# Minibinder mutations against a Caulobacterales head-tail adaptor protein

The target was the head-tail adaptor protein from Caulobacterales, possibly a single domain of it.

Target sequence: MAWKPPGRSELRERVRFEVRRKGERVGGVIKEEWVTFCPDRRVRLLPQRGGESVIADRAAGVSVWILDVPADSVVRQITAAMRVVDARDEARTWDIKSPPLDLAGDDRWRTLTLEMGGSDG

Starting binder: SDDDRAFYQLLLRNAEITMRNHAAEFEENYGPPRPDDDPEEYRREKEDAEQILRTLERTRRRVQRRIRAA

In silico complex, binder last:
Amino acid sequence: MAWKPPGRSELRERVRFEVRRKGERVGGVIKEEWVTFCPDRRVRLLPQRGGESVIADRAAGVSVWILDVPADSVVRQITAAMRVVDARDEARTWDIKSPPLDLAGDDRWRTLTLEMGGSDG
Amino acid sequence: SDDDRAFYQLLLRNAEITMRNHAAEFEENYGPPRPDDDPEEYRREKEDAEQILRTLERTRRRVQRRIRAA
């Protein structure tokens, strides 16, 4: 099934995108924090379905998600070094696993492959 | 440092762009309630949108403080 851009009613989740900021080294320890890079956006955020890797990932405690977000000047700057945080549940966070893609080629959307639960899995 | 200041200035611009987008959407979607609107649902949605704006304003102010400290 080819990807289709979300309809307005499909943008049901609210997220923000954070970037890690490395602080100065103090006593051999680098202080790092996540800071908000792209504040609140409405997105389509769904678990990936139908792939062989999806079954293997669930067995390892990892889930893969697909996020679609309308492109704007801030969204176009998002990179795979950032993370995604659910605005309604701060415990739900995702790593961005690949550079954001413009699947339709018209610069109206960015599509991200996300991973939840990978650090210990 | 100059790199820190530039970084936080970018974050400030990102917050301001987001606030402008939110304000434009709010103006288009939340005029006076229509007679057939559910009054409680309309009020709740409007309050949620106002809370989002307050959160964005706090983010902007936090970034401004870091710019001044950099």

All structures and binding effects described here were computed, and none was observed experimentally.

## The target-facing side of the helices

The first mutant, D3Q+D4F+N14F, ranked far lower than the starting design, which served as the initial template. On binder helix 1, Asp3 had only grazed target Arg21, but Asp4 had formed a salt bridge with it. Binder Asn14 had hydrogen-bonded to the backbone of target Phe37 and rested against target Val74. Phenylalanine can supply neither polar interaction, which may explain why the mutant could not be placed reliably.

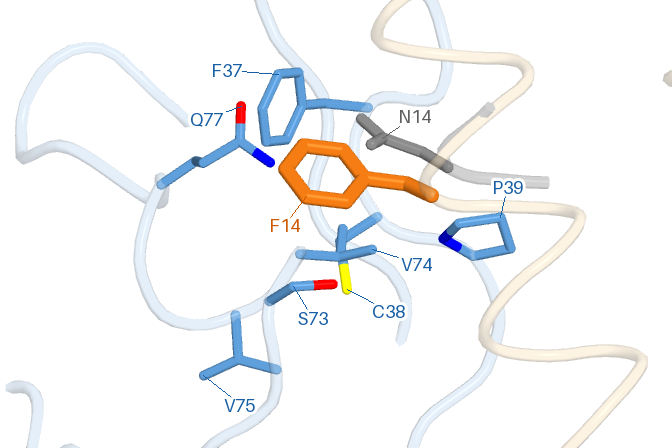
N14F near target Phe37 and Val74, with the mutant laid onto the earlier pose (old side chain gray, new one orange, target residues blue). Dashes in these pictures mark polar contacts in a single prediction; only those that persist from model to model count as bonds in the text.

L11N+I52T also brought a large predicted loss. Binder Leu11 had covered target Val35 and Phe37, while Ile52 on helix 2 had leaned on target Arg14. The binding geometry became uncertain, plausibly because both replacements put polar groups where hydrocarbon had met the target.

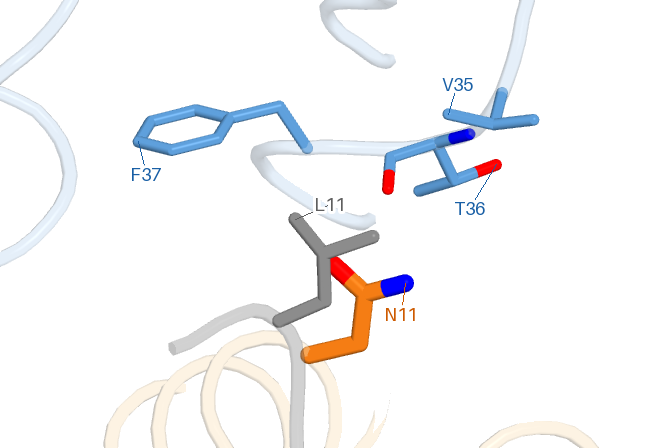
L11N beside target Val35, Thr36 and Phe37.

Predicted binding was much weaker for I17W+T18Q, despite new contacts. Binder Trp17 spread from target Val74, the partner of Ile17, onto Asp72 and Ser73. Gln18 kept Thr18's contact with target Pro39 and its hydrogen bond to Arg41, and also reached Val74. Elsewhere, binder Tyr30 gained a hydrogen bond to target Arg42, but Asn14 lost its backbone hydrogen bond and Leu11 left target Val35. The larger side chains may have nudged helix 1 out of place.

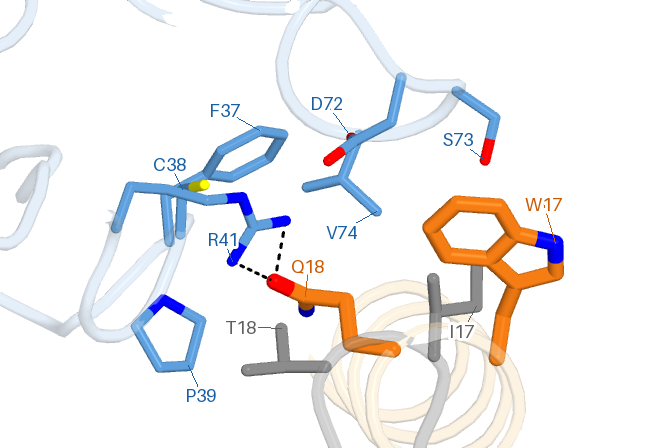
I17W and T18Q among target Pro39, Arg41, Asp72, Ser73 and Val74.

D3E+F7L ranked far below the template. Binder Asp3 had been marginal, whereas Phe7 had lain across target Val19, Arg21 and Val35. A flat ring suits a patch of valines and an arginine stem, and leucine probably covered it less well, though no dependable model of the complex emerged to show this.

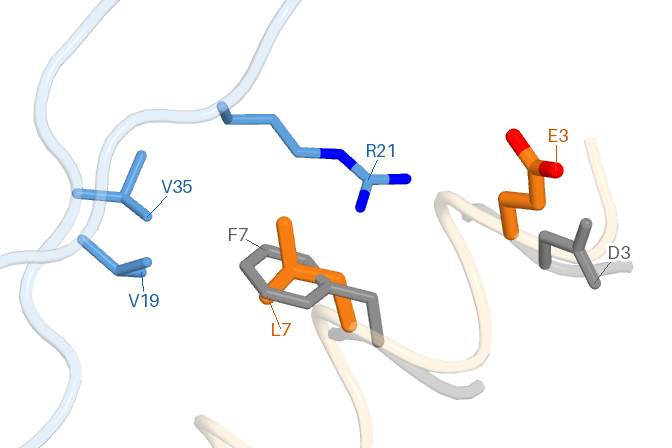
F7L and D3E near target Val19, Arg21 and Val35, with the mutant laid onto the earlier pose.

With T18Y+I52Q, the predicted loss was again large. Binder Thr18 had fitted against target Pro39 and Arg41, and Ile52 against target Arg14. The mutant found no trustworthy position on the target. Tyrosine may have been too bulky for the threonine site, or glutamine too polar to replace isoleucine.

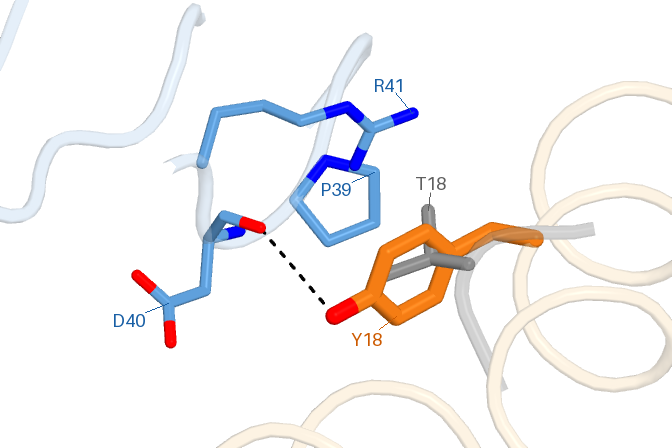
T18Y next to target Pro39, Asp40 and Arg41.

## The edges of the interface

N29L+T59E ranked higher and became the template. At the end of binder helix 1, Asn29 had only brushed target Arg8, and Leu29 settled against it, as a nonpolar side chain can along an arginine's stem. On helix 2, Glu59 reached target Thr36, where Thr59 had had no lasting partner. Binder Asn21 also gained a hydrogen bond to target Asp72 and Ile52 met target Arg42, while Leu11 left target Val35. The added contact at the edges may have helped, but neither mutation was tested alone.

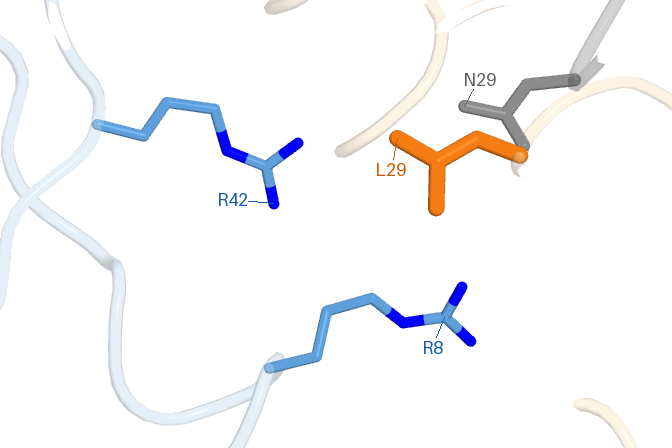
N29L near target Arg8 and Arg42.

The single mutation R66Y weakened predicted binding. Arg66, near the end of binder helix 2, had formed a salt bridge with target Glu33, whereas Tyr66 made no consistent contact. Binder Ile52 also lost touch with target Arg42. The simplest inference was that the target's acid needed a long, positively charged partner.

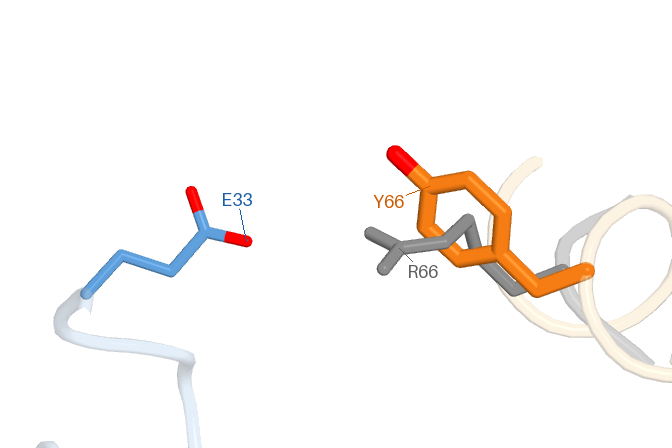
R66Y opposite target Glu33.

## The helices around target Pro39 and Arg14

F7L+E45N+I52V ranked far lower than the template. Binder Leu7 held on to target Arg21 but lost both valines that Phe7 had covered, consistent with the ring being important. On helix 2, Asn45 gave up Glu45's faint contacts with target Arg8 and Arg42, and Val52 kept target Arg14 while trading Arg42 for Asp40. Binder Leu11 returned to target Val35 without rescuing the mutant.

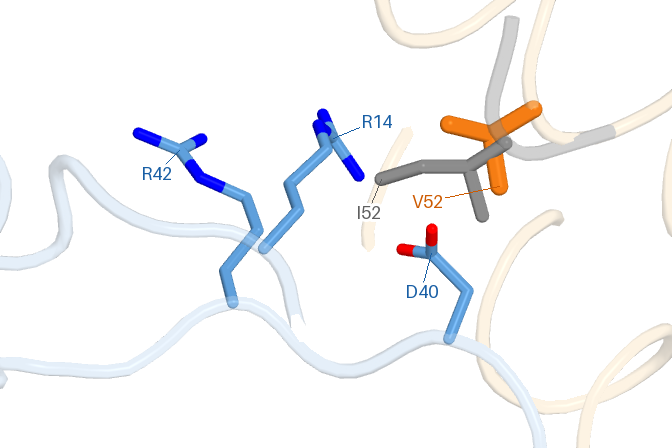
I52V among target Arg14, Asp40 and Arg42.

N14S+I17V+R62E produced a large predicted loss. The mutated sites themselves explained little: binder Ser14 kept the hydrogen bond to target Phe37's backbone, Ser14 and Val17 both still met target Val74, and Glu62 lost only a glancing contact with target Thr36. Farther away, the salt bridge to target Arg14 passed from binder Asp48 to Glu25, and Ile52 left target Arg42. Reversing the charge at position 62, near target Glu33, may have contributed.

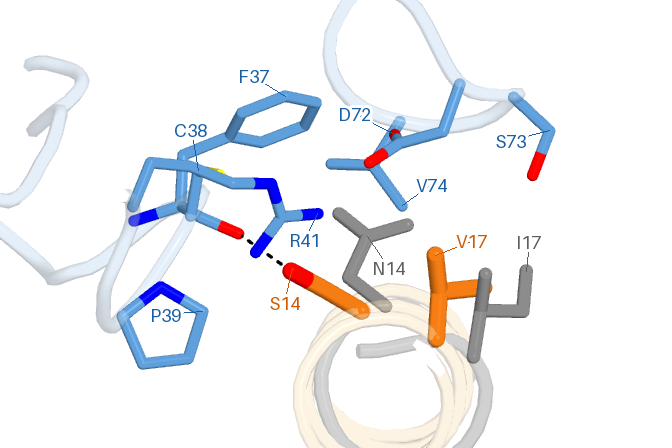
N14S and I17V near target Phe37, Pro39 and Val74.

Predicted binding was also far weaker with A15Q+T18H+I52D. Binder Gln15, like Ala15, only skimmed target Pro39. His18 stayed against that proline but lost Thr18's hydrogen bond to target Arg41. Asp52 replaced nonpolar contact with target Arg14 and Arg42 by a negative charge close to target Asp40, a likely source of repulsion. Binder Asp48 also lost its salt bridge to target Arg14.

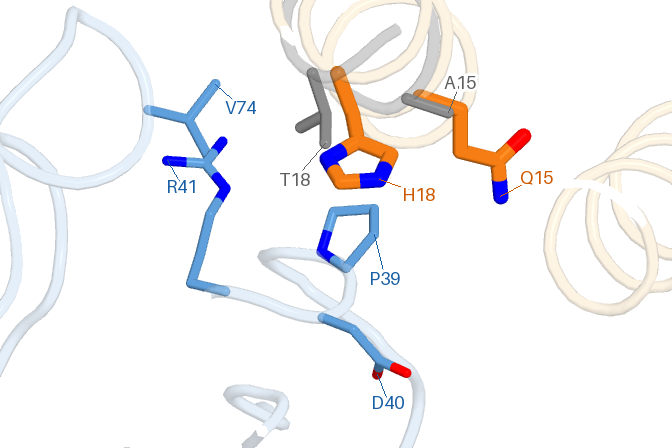
T18H and A15Q beside target Pro39, Asp40 and Arg41.

A15V+N21L+D48E gave a predicted gain and was carried forward as the template. Binder Val15 remained at the fringe of target Pro39, and Leu21 exchanged Asn21's hydrogen bond to target Asp72 for light contact with Asp72 and Arg41. Asp48 had formed salt bridges with target Arg14, Arg42 and Arg88, of which Glu48 kept only the last, while binder Glu25 picked up Arg14. These contacts did not readily explain the gain. Leucine and glutamate favor helices more than asparagine and aspartate do, so a steadier binder was one possibility.

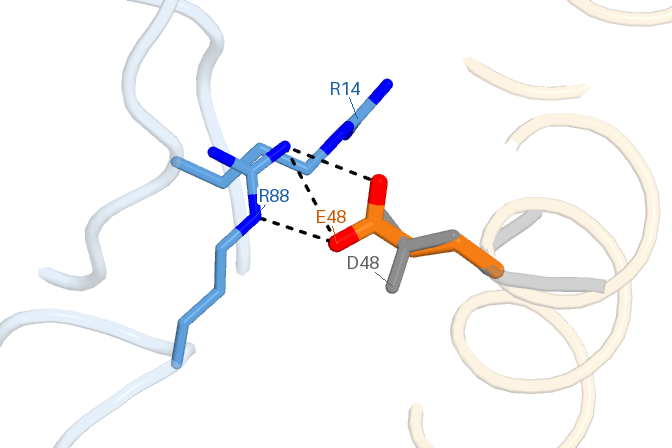
D48E near target Arg14 and Arg88, with the old binder laid onto the new pose.

D4I+I17L+L21F ranked far below this template. Binder Ile4 could not keep Asp4's salt bridge and merely grazed target Arg21 and Glu24. Leu17 still met target Val74, and Phe21 lay against target Asp72, a poor chemical match for a nonpolar ring. Binder Glu25 also lost its salt bridge to target Arg14. The missing charge pairs were a plausible cause.

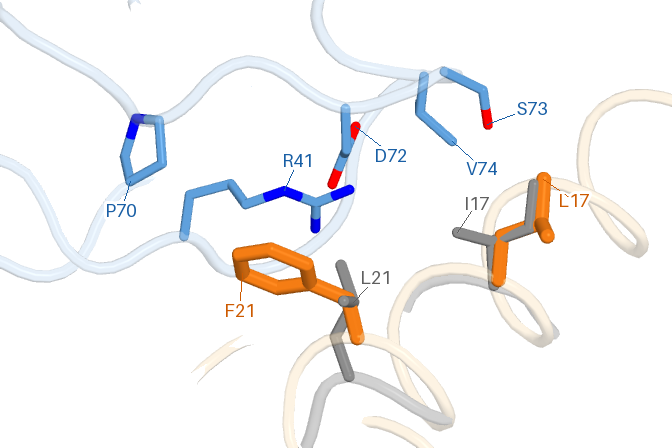
I17L and L21F near target Arg41, Asp72 and Val74.

## The connecting loop and its flanking helices

G31Q alone strengthened predicted binding, and this mutant became the template. Neither glycine nor glutamine at this binder loop position made lasting contact with the target, so the effect was presumably indirect. On helix 1, Leu21 settled against target Arg41 and His22 gained a hydrogen bond to the backbone of target Asp40, while Thr18 moved off Asp40. Replacing a flexible glycine may have steadied the end of the helix.

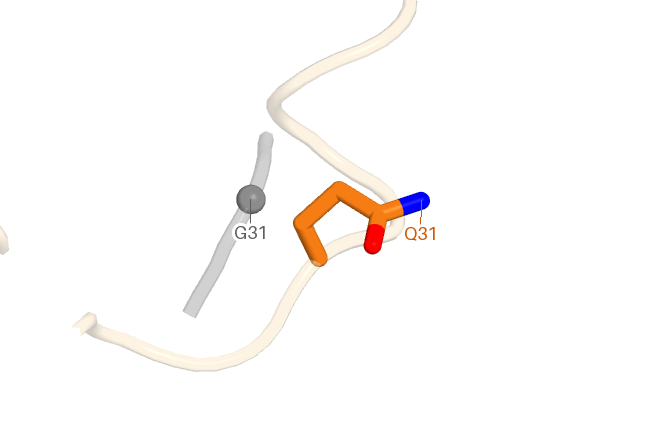
G31Q, with the old binder laid onto the new pose and no target residue close enough to be drawn.

L11W+E48K led to a large predicted loss. Binder Leu11 had rested on target Phe37, and Glu48 had lain along target Arg14 while pairing with Arg88. The complex could no longer be modelled reliably. Tryptophan may have crowded the first site, and lysine would have brought a positive charge toward the arginines.

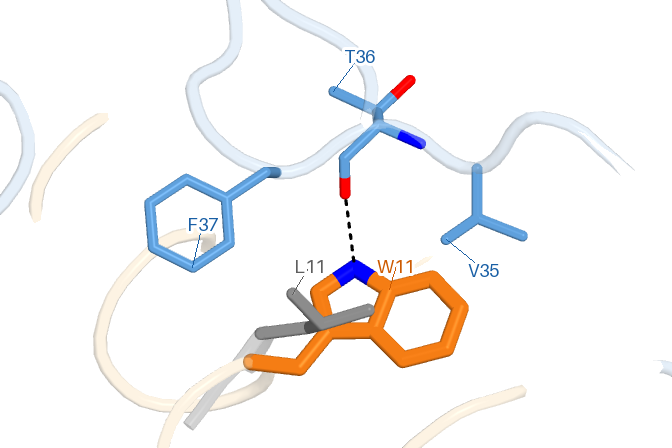
L11W beside target Val35, Thr36 and Phe37.

A23L+I52S ranked lower than the template. Binder position 23 made no regular target contact as either alanine or leucine. Ile52 had sat against target Arg14 and Asp40, but the small, polar Ser52 scarcely reached Arg14. Binder Glu25 lost its salt bridge to that arginine too, and Leu21 shifted from target Arg41 to Asp72. Reduced coverage of Arg14 seemed the likelier cause.

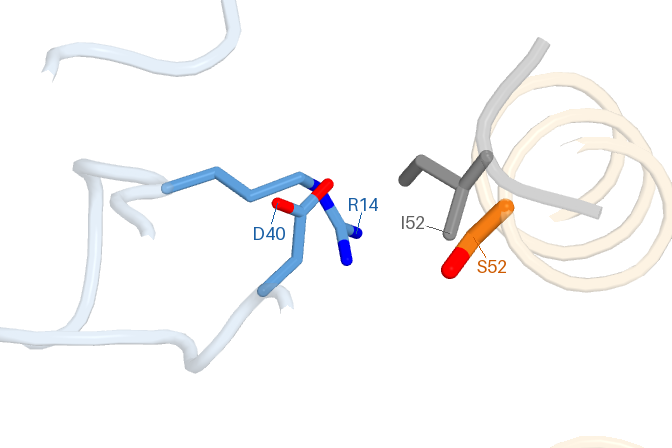
I52S near target Arg14 and Asp40.

I17V left predicted binding essentially unchanged, and the template was kept. Binder Val17 met target Val74 as Ile17 had, so the extra carbon seemed dispensable. This suggested that the earlier loss with N14S+I17V+R62E had come from the other mutations, although the template had changed since then.

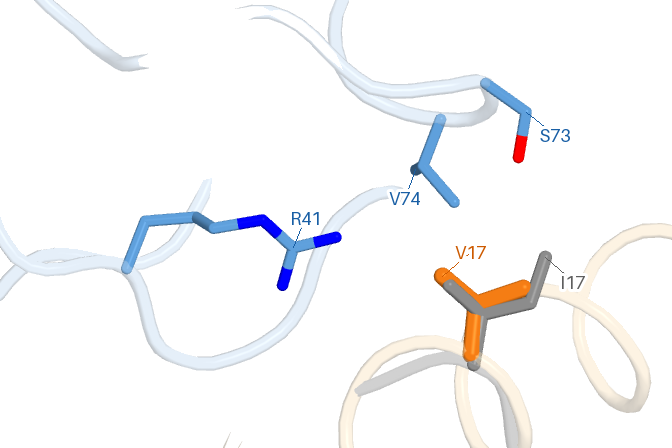
I17V near target Arg41, Ser73 and Val74.

For D3E+N14S+Y42W, predicted binding was much weaker. Binder positions 3 and 42 had no stable target contact before or after. Ser14 again preserved Asn14's contacts, but binder Ile17 came away from target Val74 and Glu25 from target Arg14. N14S was a suspect, having appeared in both this and the earlier large loss, but it was never isolated and the contacts did not settle the cause.

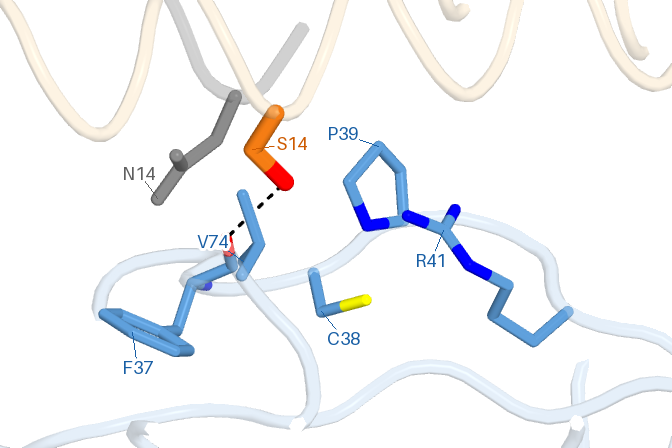
N14S near target Phe37, Pro39 and Val74.

## The whole interface

The best design was the template reached with G31Q, carrying A15V+N21L+N29L+G31Q+D48E+T59E. It ranked far higher than the start, and its interface was predicted with confidence.

Final binder: SDDDRAFYQLLLRNVEITMRLHAAEFEELYQPPRPDDDPEEYRREKEEAEQILRTLERERRRVQRRIRAA

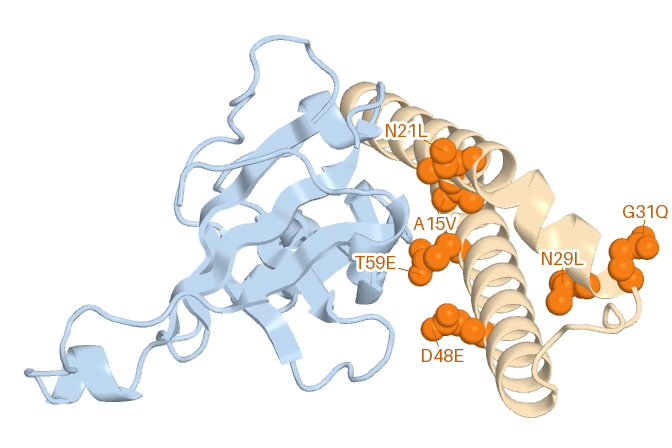
The final complex, with the target pale blue, the binder pale orange and side chains that differ from the start shown as orange spheres.

The predictions favored a nonpolar face on binder helix 1: an aromatic ring at position 7 over target Val19, Arg21 and Val35, leucine at 11 on target Phe37, and isoleucine or valine at 17 on target Val74. They also favored keeping binder Asn14, hydrogen-bonded to target Phe37's backbone, and compact Thr18 at target Pro39 and Arg41. In the best model, binder Leu21 met target Arg41 and His22 bonded to target Asp40, while on helix 2 Ile52 covered target Arg14 and Leu56 covered target Pro39.

Around this core, the predictions favored complementary charges: binder Asp4 for target Arg21, Glu25 for Arg14 and Arg42, Glu48 for Arg88, and Arg62 and Arg66 for Glu33. Glutamine was preferred over glycine at binder loop position 31.

The predictions argued against bulky rings at binder positions 11, 14, 17 and 18, a smaller side chain at 7, small or polar residues at 52, and removing or reversing the paired charges. Most of that evidence came from combined mutations, so the single-position lessons were firmest for Arg66, Gln31 and the tolerance of Val17.